Researcher: The target is a helix-turn-helix transcriptional regulator from Desulfovibrionaceae, possibly one domain of it: MARNKEGKQPLCPLEYGLDIFNGKWKTRIICLLGASGTLRYKEIRDNLDGLTDAVLAATLRDMVNDRIVDRRQYNEIPPRVEYSLSEKGASAHKILRSICCWAVRYCPLPEESLPPCKKVGGCPL

The starting binder is a nanobody, numbered sequentially rather than by an antibody scheme: QLQLVESGGGLVQAGGSMRLSCAASRNVKLFLMGWHRQAPGKQRELVAKIFRGRTAYADSVKGRFTISRDNTKNTVYLQMNSLKVEDTAVYYCAAQKLFSPKTYWGQGTQVTVSS

Here is the predicted structure of the unmutated complex.
């Protein structure tokens, strides 16, 4: 039985699903990879302001362990490492886009004050 | 800090073509890039946007304008064909990270379409 990040079994499938999105950075990484395709570590870091290397490395490890993100290393000099959404991660991205599309209708903030991913409301951009 | 510099604007006869360029001071590969315009007395409006290879256009310019990018030059282009007097405006380049509300703007370039 898979454990959540707190070392406990989820109470129900909904709680398991919500744990996939737990934390500030996981949803952003899912959306970034979903919108951008395959990216290198530095590309992820540079697109997420305020994210330290320690937090990003730990978050990516967790997402790889949860089978949300695929990590692929190519035998080059120096080695090239790339990250992309797995099939499970891509399906989670669709759920997040639906949440965003729904939330845009009710978000109290002016559209101009929101990041573009929130302003698009289910649009591929 | 990101700086954007537009070029290519000027005077053109209706029915003509013009290409605008927007040079970025750093890598903008993962930025949502766009062109906006502001005609006298009107609000600034989105004209076109591009993220990676995906594009979107305002209805008023679909089929006439094409946005593209060259990541090796950190440059975004707006090809404007079949220009109309109504396209007369100051055109601004815009850049935005997907998870930041901050928009970086260029200084603008004037496009004037004469009849």
């Amino acid at each position: 039985m898979a454990r959540n990040k707190e070392g406990k079994q989820p109470l129900c499938p909904l709680e398991y699903g919500l744990d996939i999105f737990n934390g500030k950075w996981k949803t952003r990484i899912i959306c970034l990879l979903g919108a951008s395709g395959t990216l290198r570590y530095k590309e992820i870091r540079d697109n997420l302001d305020g994210l330290t290397d320690a937090v990003l490395a730990a978050t990516l490890r967790d997402m790889v362990n949860d089978r949300i993100v695929d990590r692929r290393q190519y035998n080059e000099i120096p080695p090239r490492v790339e990250y992309s959404l797995s099939e499970k991660g891509a399906s989670a991205h669709k759920i997040l886009r639906s949440i965003c599309c729904w939330a845009v209708r009710y978000c109290p903030l002016p559209e101009e004050s929101l990041p573009p991913c929130k302003k698009v409301g289910g649009c591929p951009l | 800090q990101l700086q954007l510099v537009e070029s290519g604007g000027g005077l053109v006869q209706a029915g003509g073509s013009m290409r605008l360029s927007c040079a970025a001071s750093r890598n903008v590969k993962l930025f949502l890039m766009g062109w906006h315009r502001q005609a006298p007395g009107k609000q600034r409006e989105l004209v076109a946007k591009i993220f990676r290879g995906r594009t979107a256009y305002a209805d008023s310019v679909k089929g006439r304008f094409t946005i593209s990018r060259d990541n090796t030059k950190n440059t975004v282009y707006l090809q404007m064909n079949s220009l109309k007097v109504e396209d007369t405006a100051v055109y601004y380049c815009a850049a935005q990270k997907l998870f930041s509300p901050k928009t970086y703007w260029g200084q603008g370039t004037q496009v004037t379409v004469s009849s």

Where does it sit?

Modeller: Its CDR3 loop places F99 among target R28, C31, L32, L48 and C117, while binder K97 pairs with target D49. CDR1 lies against target L39, E43 and N47, and CDR2 covers target A35, S36 and the C-terminal tail. All structures and binding effects here are computed estimates, untested by experiment.

Researcher: Taking the start as the incumbent, is the F99→L variant worth pursuing for binding?

Modeller: Not for binding; it is predicted to be about unchanged, so the incumbent stays. Leucine keeps target R28 and C117 but loses the ring's contacts with C31, L32 and L48, and binder L30 leaves target N47. The contacts don't explain why this costs so little.

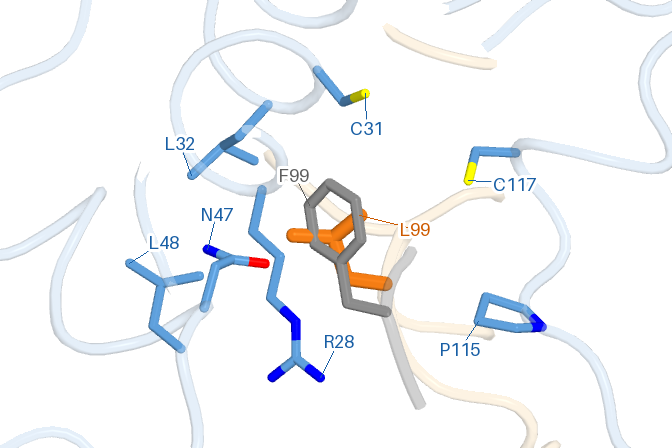
F99→L, with the old side chain gray, the new one orange and target residues, including R28, C31, L32 and C117, blue. The close-ups each come from a single predicted structure, whose polar contacts are dashed; the text goes by what most predictions agree on, which may be fewer bonds.

Researcher: Assume L30→V, K97→A and F99→H go in together. Is binding predicted to drop?

Modeller: Yes, it is predicted to drop. The variant has no reliable placement, so its contacts are unknown. Alanine cannot keep the salt bridge to target D49, valine shortens a packing side chain, and histidine brings polarity to a largely nonpolar patch. Any of these could contribute.

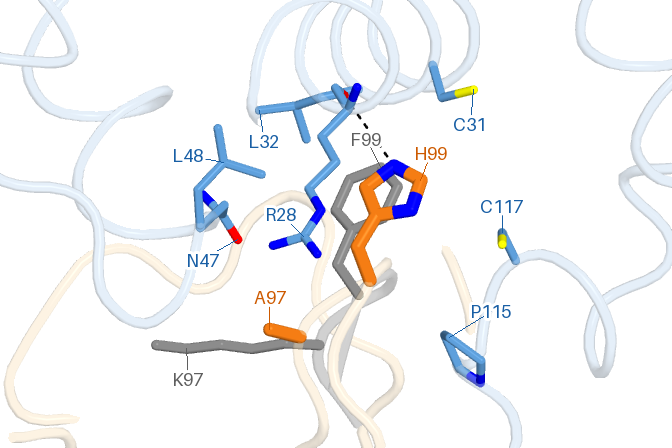
F99→H and K97→A, with target R28, C31, L32, N47 and L48.

Researcher: Describe the change in predicted affinity from L98→F with F99→I.

Modeller: Predicted affinity falls. Binder F98 keeps the backbone hydrogen bond to target C117 and adds packing against C31, L32, A35, P116 and C117. Binder I99, however, gives up target C31 and L32. Moving the ring one position along seems a poor trade, though neither swap is isolated.

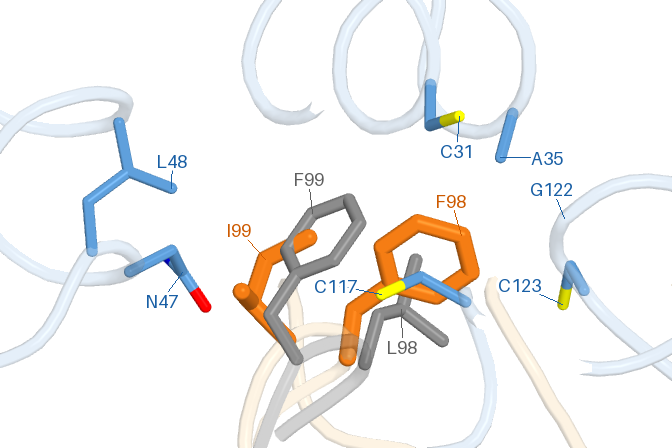
L98→F and F99→I, with target C31, A35, L48 and C117.

Researcher: Is the nanobody a worse binder than the incumbent after K97→N?

Modeller: Yes, it is predicted to bind worse. The lysine forms a salt bridge with target D49 and hydrogen-bonds to the backbone of D46; with asparagine, no dependable pose emerges. This acidic stretch probably favors a long, positive side chain over a short, neutral one.

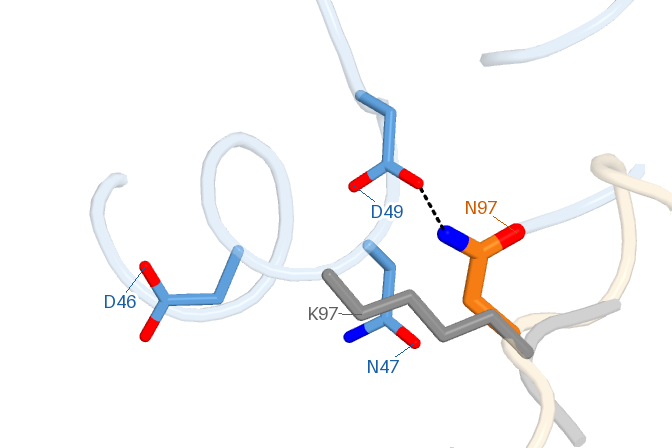
K97→N, with target D46, N47 and D49.

Researcher: How does R52→L compare with the incumbent in affinity?

Modeller: It outperforms the incumbent in the predictions and takes its place. In CDR2, arginine rests on target S36 and hydrogen-bonds to its backbone. Leucine loses that bond but lies against both A35 and S36, suggesting that these small helix residues suit a compact nonpolar partner. Binder R54 and K97 also gain packing against target V120 and D49 respectively, while binder L30 leaves target E43.

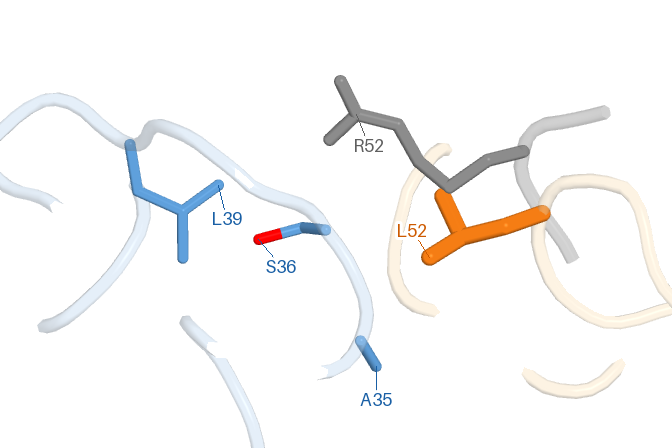
R52→L, with target A35, S36 and L39.

Researcher: Should I expect Q96→R, L98→A and P101→Y to leave binding intact, or change it?

Modeller: Expect a change for the better; all three carry forward. The pose shifts. Binder position 96 trades packing against target P116 for a hydrogen bond to the S113 backbone. Binder A98 loses leucine's hold on target C117 and only grazes L125, and binder Y101 has no stable contact where proline brushes target S113 to P115.

Elsewhere, binder L32 moves from target P116 to P115, framework L46 meets target E112, and binder K49 bonds to the target E111 backbone. The gain may come from this new seating, and no single swap can claim it.

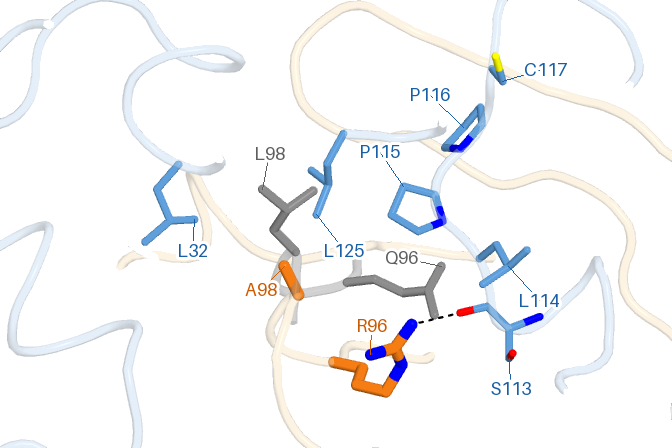
L98→A and Q96→R, with target S113, P116, C117 and L125.

Researcher: Is R26→G with A98→L worth pursuing for binding?

Modeller: Yes, it is predicted to bind better and becomes the incumbent. Restored in the shifted pose, binder L98 packs against target P115 and L125, although binder F51 loses target P116 and L125. Glycine at 26 gives up only a glancing contact with target D46. Fuller nonpolar packing at 98 is a plausible cause, but the glycine may contribute too.

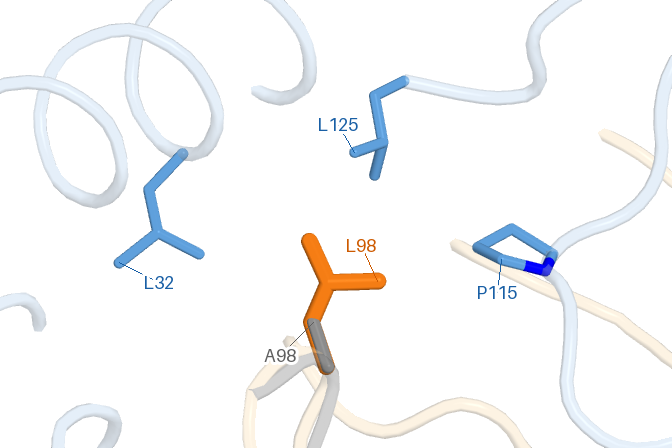
A98→L, with target L32, P115 and L125.

Researcher: Suppose the next round brings L30→N, F31→Y and L98→F. Is binding predicted to drop?

Modeller: Yes, it is predicted to drop sharply, and the pose is different. Binder N30 only skims target D46 and N47, where leucine packs against L39 and N47. Binder position 31 loses its faint contact with target N47, and the ring at 98 sits on target C31, L32 and A35 instead of P115 and L125. Both loops change, so the blame cannot be assigned.

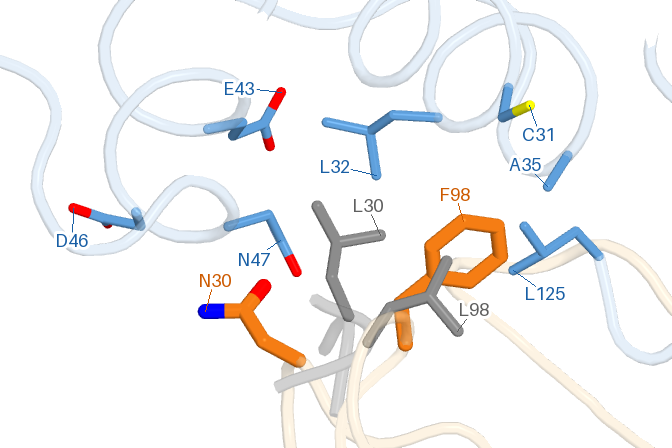
L98→F and L30→N, with target C31, L32, A35, D46 and N47.

Researcher: Describe what L30→H alone does to predicted affinity.

Modeller: Predicted affinity falls steeply. Histidine keeps target L39 and gains a hydrogen bond to S36, but leaves N47. Binder K29 also loses its salt bridge with target E43, and binder F99 its contact with target L32. The leucine apparently helps seat other parts of the interface, and a new hydrogen bond does not make up for that.

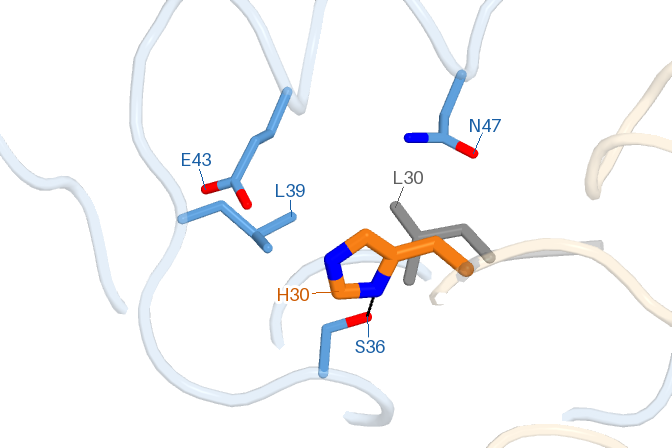
L30→H, with target S36, L39, E43 and N47.

Researcher: Does K49→R make a worse binder than the incumbent?

Modeller: No, modelled binding is about the same, and lysine stays. Both side chains hydrogen-bond to the backbone of target E111 and L114 and touch P116. Arginine adds a salt bridge with E111 and packing against E111 and E112, while binder L32 loses target P115. The shared backbone bonds may matter more than the additions.

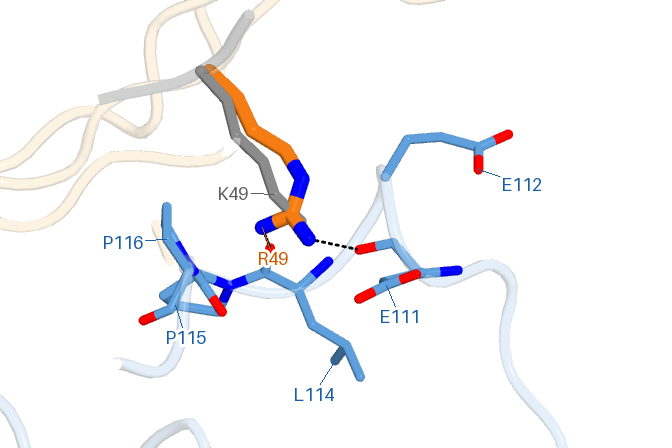
K49→R, with target E111, E112, L114 and P116.

Researcher: How does L52→R with L98→M compare with the incumbent?

Modeller: It falls short in predicted affinity. Arginine replaces packing against target A35 and S36 with a hydrogen bond to the A35 backbone. Methionine keeps target L125 but exchanges P115 for target L32, which binder F99 loses. The result fits the earlier preference for leucine at 52, though methionine may share the cost.

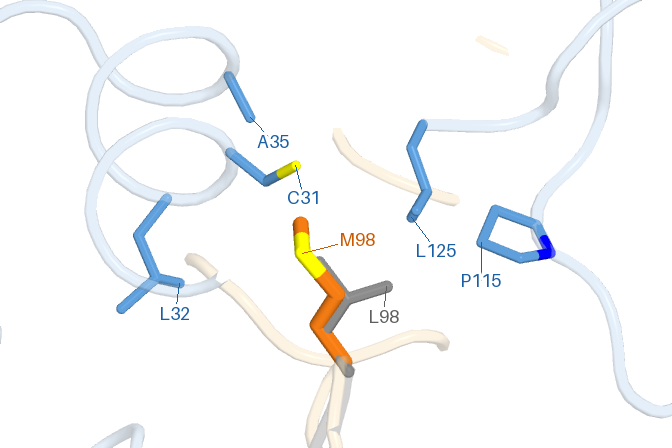
L98→M, with target L32, P115 and L125.

Researcher: Should I expect K29→R with L98→F to leave binding intact?

Modeller: Expect a change for the worse. Arginine preserves the salt bridge to target E43, and phenylalanine meets target P115 and L125 just as leucine does. The contacts offer no explanation here.

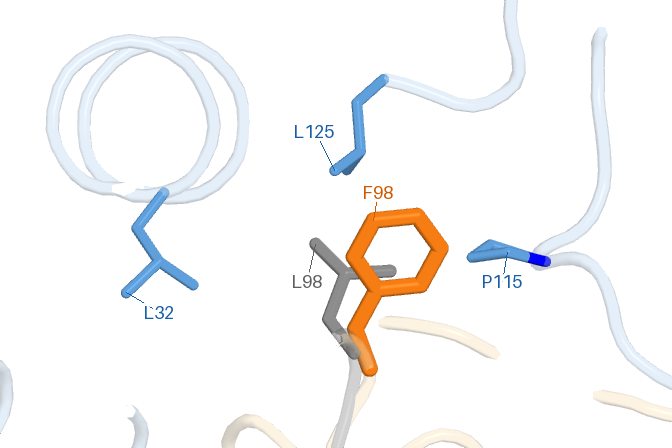
L98→F, with target L32, P115 and L125.

Researcher: Is a variant with K49→N, I50→F and L98→Y worth pursuing?

Modeller: No, it is predicted to bind worse. Asparagine touches target L114 and P116 but lacks lysine's bonds to the E111 and L114 backbone. Binder position 50 loses a light touch on target P116, while the tyrosine adds target P124. Binder F51 gains tail contacts, but binder L52 leaves target S36, and binder R54 loses its bonds to target P116 and P124 and approaches the like-charged target R97. Lost hydrogen bonds and repulsion may outweigh the added packing.

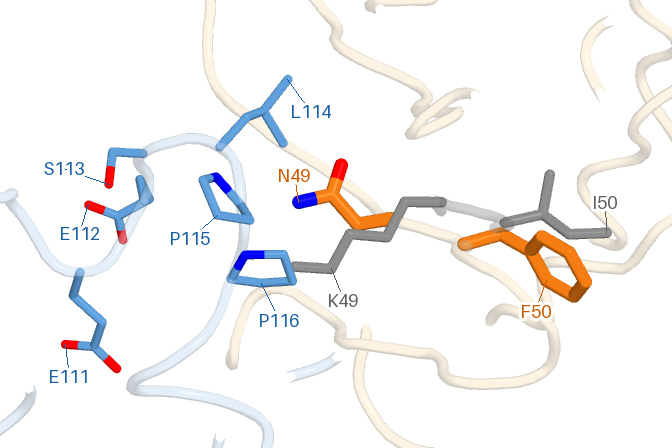
K49→N and I50→F, with target E111, L114 and P116.

Researcher: Assume F99→H goes in alone. Is binding predicted to drop?

Modeller: Yes, a large drop is predicted. Phenylalanine contacts target R28, C31, L32 and L48, whereas histidine keeps only R28. Leucine sheds those same contacts at little cost in the starting design, so polarity may be the real problem, although the two swaps sit in different backgrounds.

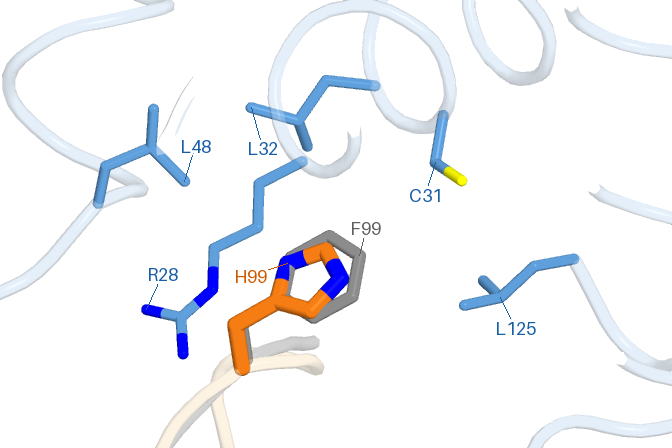
F99→H, with target R28, C31, L32 and L48.

Researcher: Describe the change in predicted affinity from K29→R, F31→D and L52→G.

Modeller: Predicted affinity falls a long way. Binder R29 still pairs with target E43, and binder D31, like the phenylalanine, hardly reaches target N47. Glycine abandons target A35 and S36, and binder K97 loses its hold on target D46 and D49. Both losses involve positions that matter in single swaps, but this round cannot separate the causes.

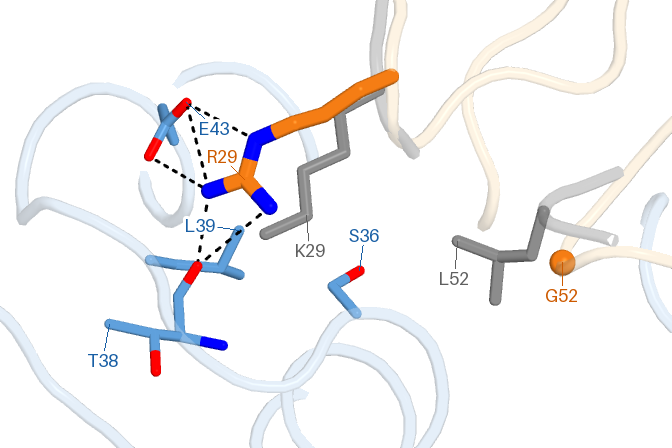
K29→R and L52→G, with the old binder laid onto the new pose beside target S36, L39 and E43.

Researcher: Is the nanobody a worse binder after F51→V and L98→F?

Modeller: Yes, its computed binding is far worse. Valine meets target V120 instead of P115. Binder F98 leaves target P115 and L125 for L32, A35, P116, C117 and V120, with a backbone hydrogen bond to C117. As the pose shifts, binder L32 slides from target P115 to P116 and K119, binder L46 leaves target E112, and binder K49 loses its bond to target E111. Extensive local packing seems not to repay the lost seating.

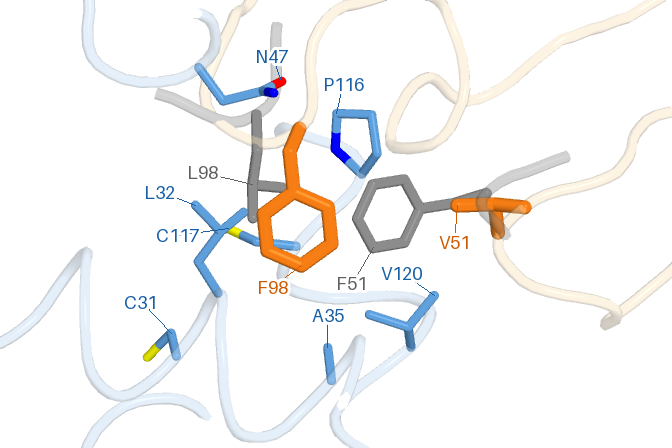
L98→F and F51→V, with target L32, A35, P116, C117 and V120.

Researcher: How does the combination of R96→Y, L98→I and F99→L compare with the incumbent?

Modeller: It falls far short in predicted affinity. Tyrosine trades the bond to target S113 for packing against P115 and P116. Isoleucine keeps only target L125, and binder L99 holds target R28 and gains L125 but loses C31, L32 and L48. The pose shifts here too: binder Y101 reaches target L109, but binder L32, L46 and K49 again let go of target P115, E112 and E111 respectively. That recurring loss may underlie both results.

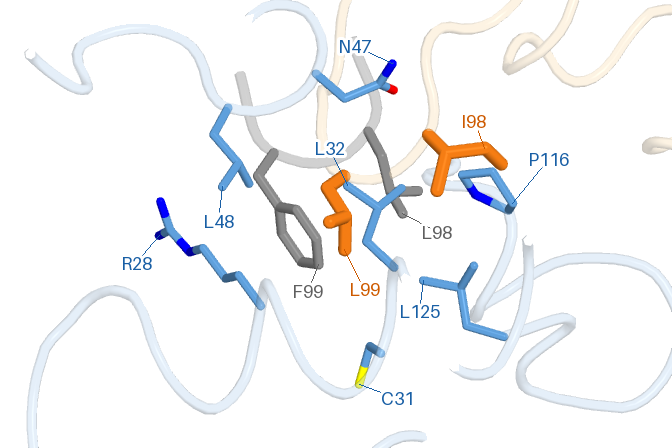
F99→L and L98→I, with target R28, C31, L32, L48 and L125.

Researcher: Should I expect F51→L to leave binding intact, or change it?

Modeller: The predicted change is for the worse. Leucine keeps target P115 and adds P116, but binder R54 loses its bond to the P116 backbone and binder F99 loses target L48. The ring may help hold other binder residues in position.

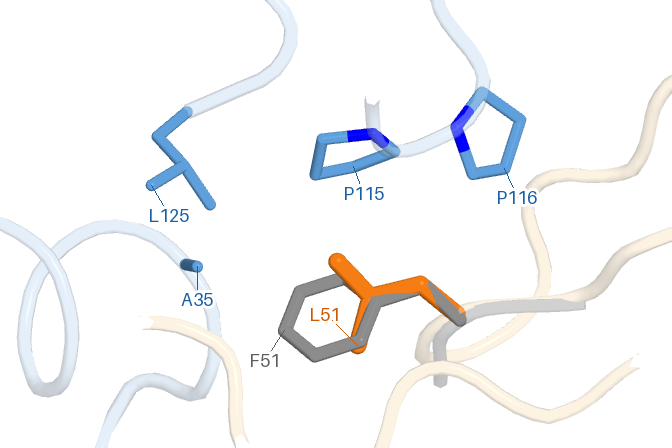
F51→L, with target A35, P115, P116 and L125.

Researcher: Is K49→V with F51→M and S100→H worth pursuing for binding?

Modeller: No, it is predicted to bind far worse. Valine touches target P116 but cannot make lysine's hydrogen bonds. Methionine meets target L125 instead of P115, while histidine keeps serine's bond to target D49 and adds packing there. In the shifted pose, binder L46 moves from target E112 to P116, and binder R54 leaves P116 and nears target R97. As with the N49 variant, a loosened grip on the tail backbone is a plausible cause.

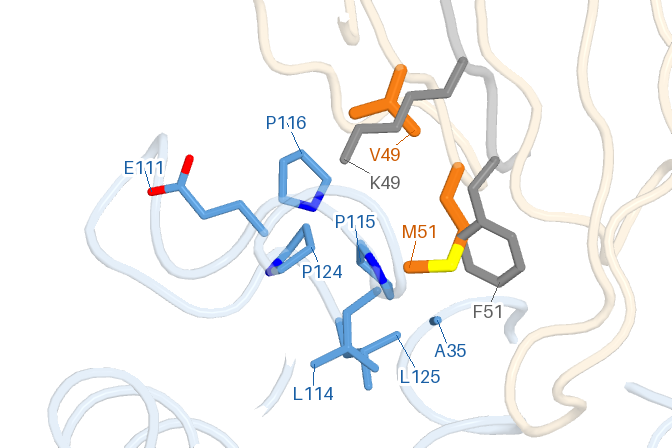
K49→V and F51→M, with target E111, L114, P115, P116 and L125.

Researcher: Which design comes out best overall?

Modeller: The incumbent from round seven, which is predicted to bind far better than the start and has a confidently modelled interface. It carries R26→G, R52→L, Q96→R and P101→Y, with leucine back at 98: QLQLVESGGGLVQAGGSMRLSCAASGNVKLFLMGWHRQAPGKQRELVAKIFLGRTAYADSVKGRFTISRDNTKNTVYLQMNSLKVEDTAVYYCAARKLFSYKTYWGQGTQVTVSS

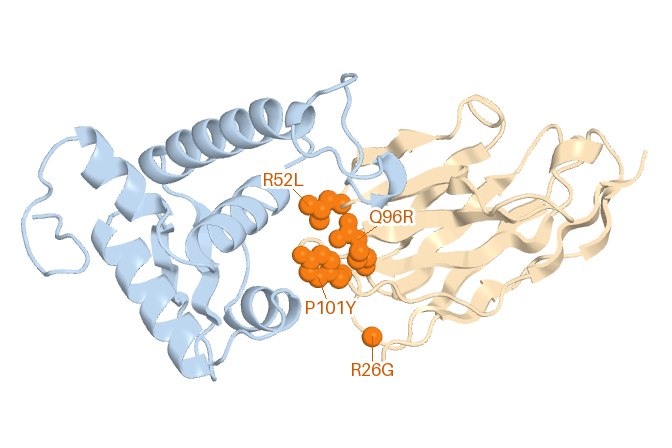
The whole final complex, with the target pale blue, the binder pale orange and side chains that differ from the start as orange spheres.

Researcher: What does this target want from a binder?

Modeller: Against the helices, the predictions favor nonpolar side chains: binder F99 among target R28, C31, L32 and L48, binder L30 on target L39 and N47, and binder L52 on target A35 and S36. At the acidic edge they favor a long, positive side chain, with binder K97 reaching target D46 and D49. Binder K29 similarly pairs with target E43, though no swap isolates its value.

Along the target's tail, the favored design uses long hydrogen-bond donors to reach the backbone: lysine or arginine at binder 49 for target E111 and L114, binder R96 for target S113, and binder R54 for target P116 and P124. Binder F51 and L98 supply nonpolar packing around target P115.

The predictions argue against histidine at binder 30 or 99, asparagine at 97, arginine at 52 and leucine at 51. Variants with an aromatic residue at 98 also lose consistently, though always alongside other swaps. Overall, they favor preserving the seating across both helices and tail over adding contacts at one position.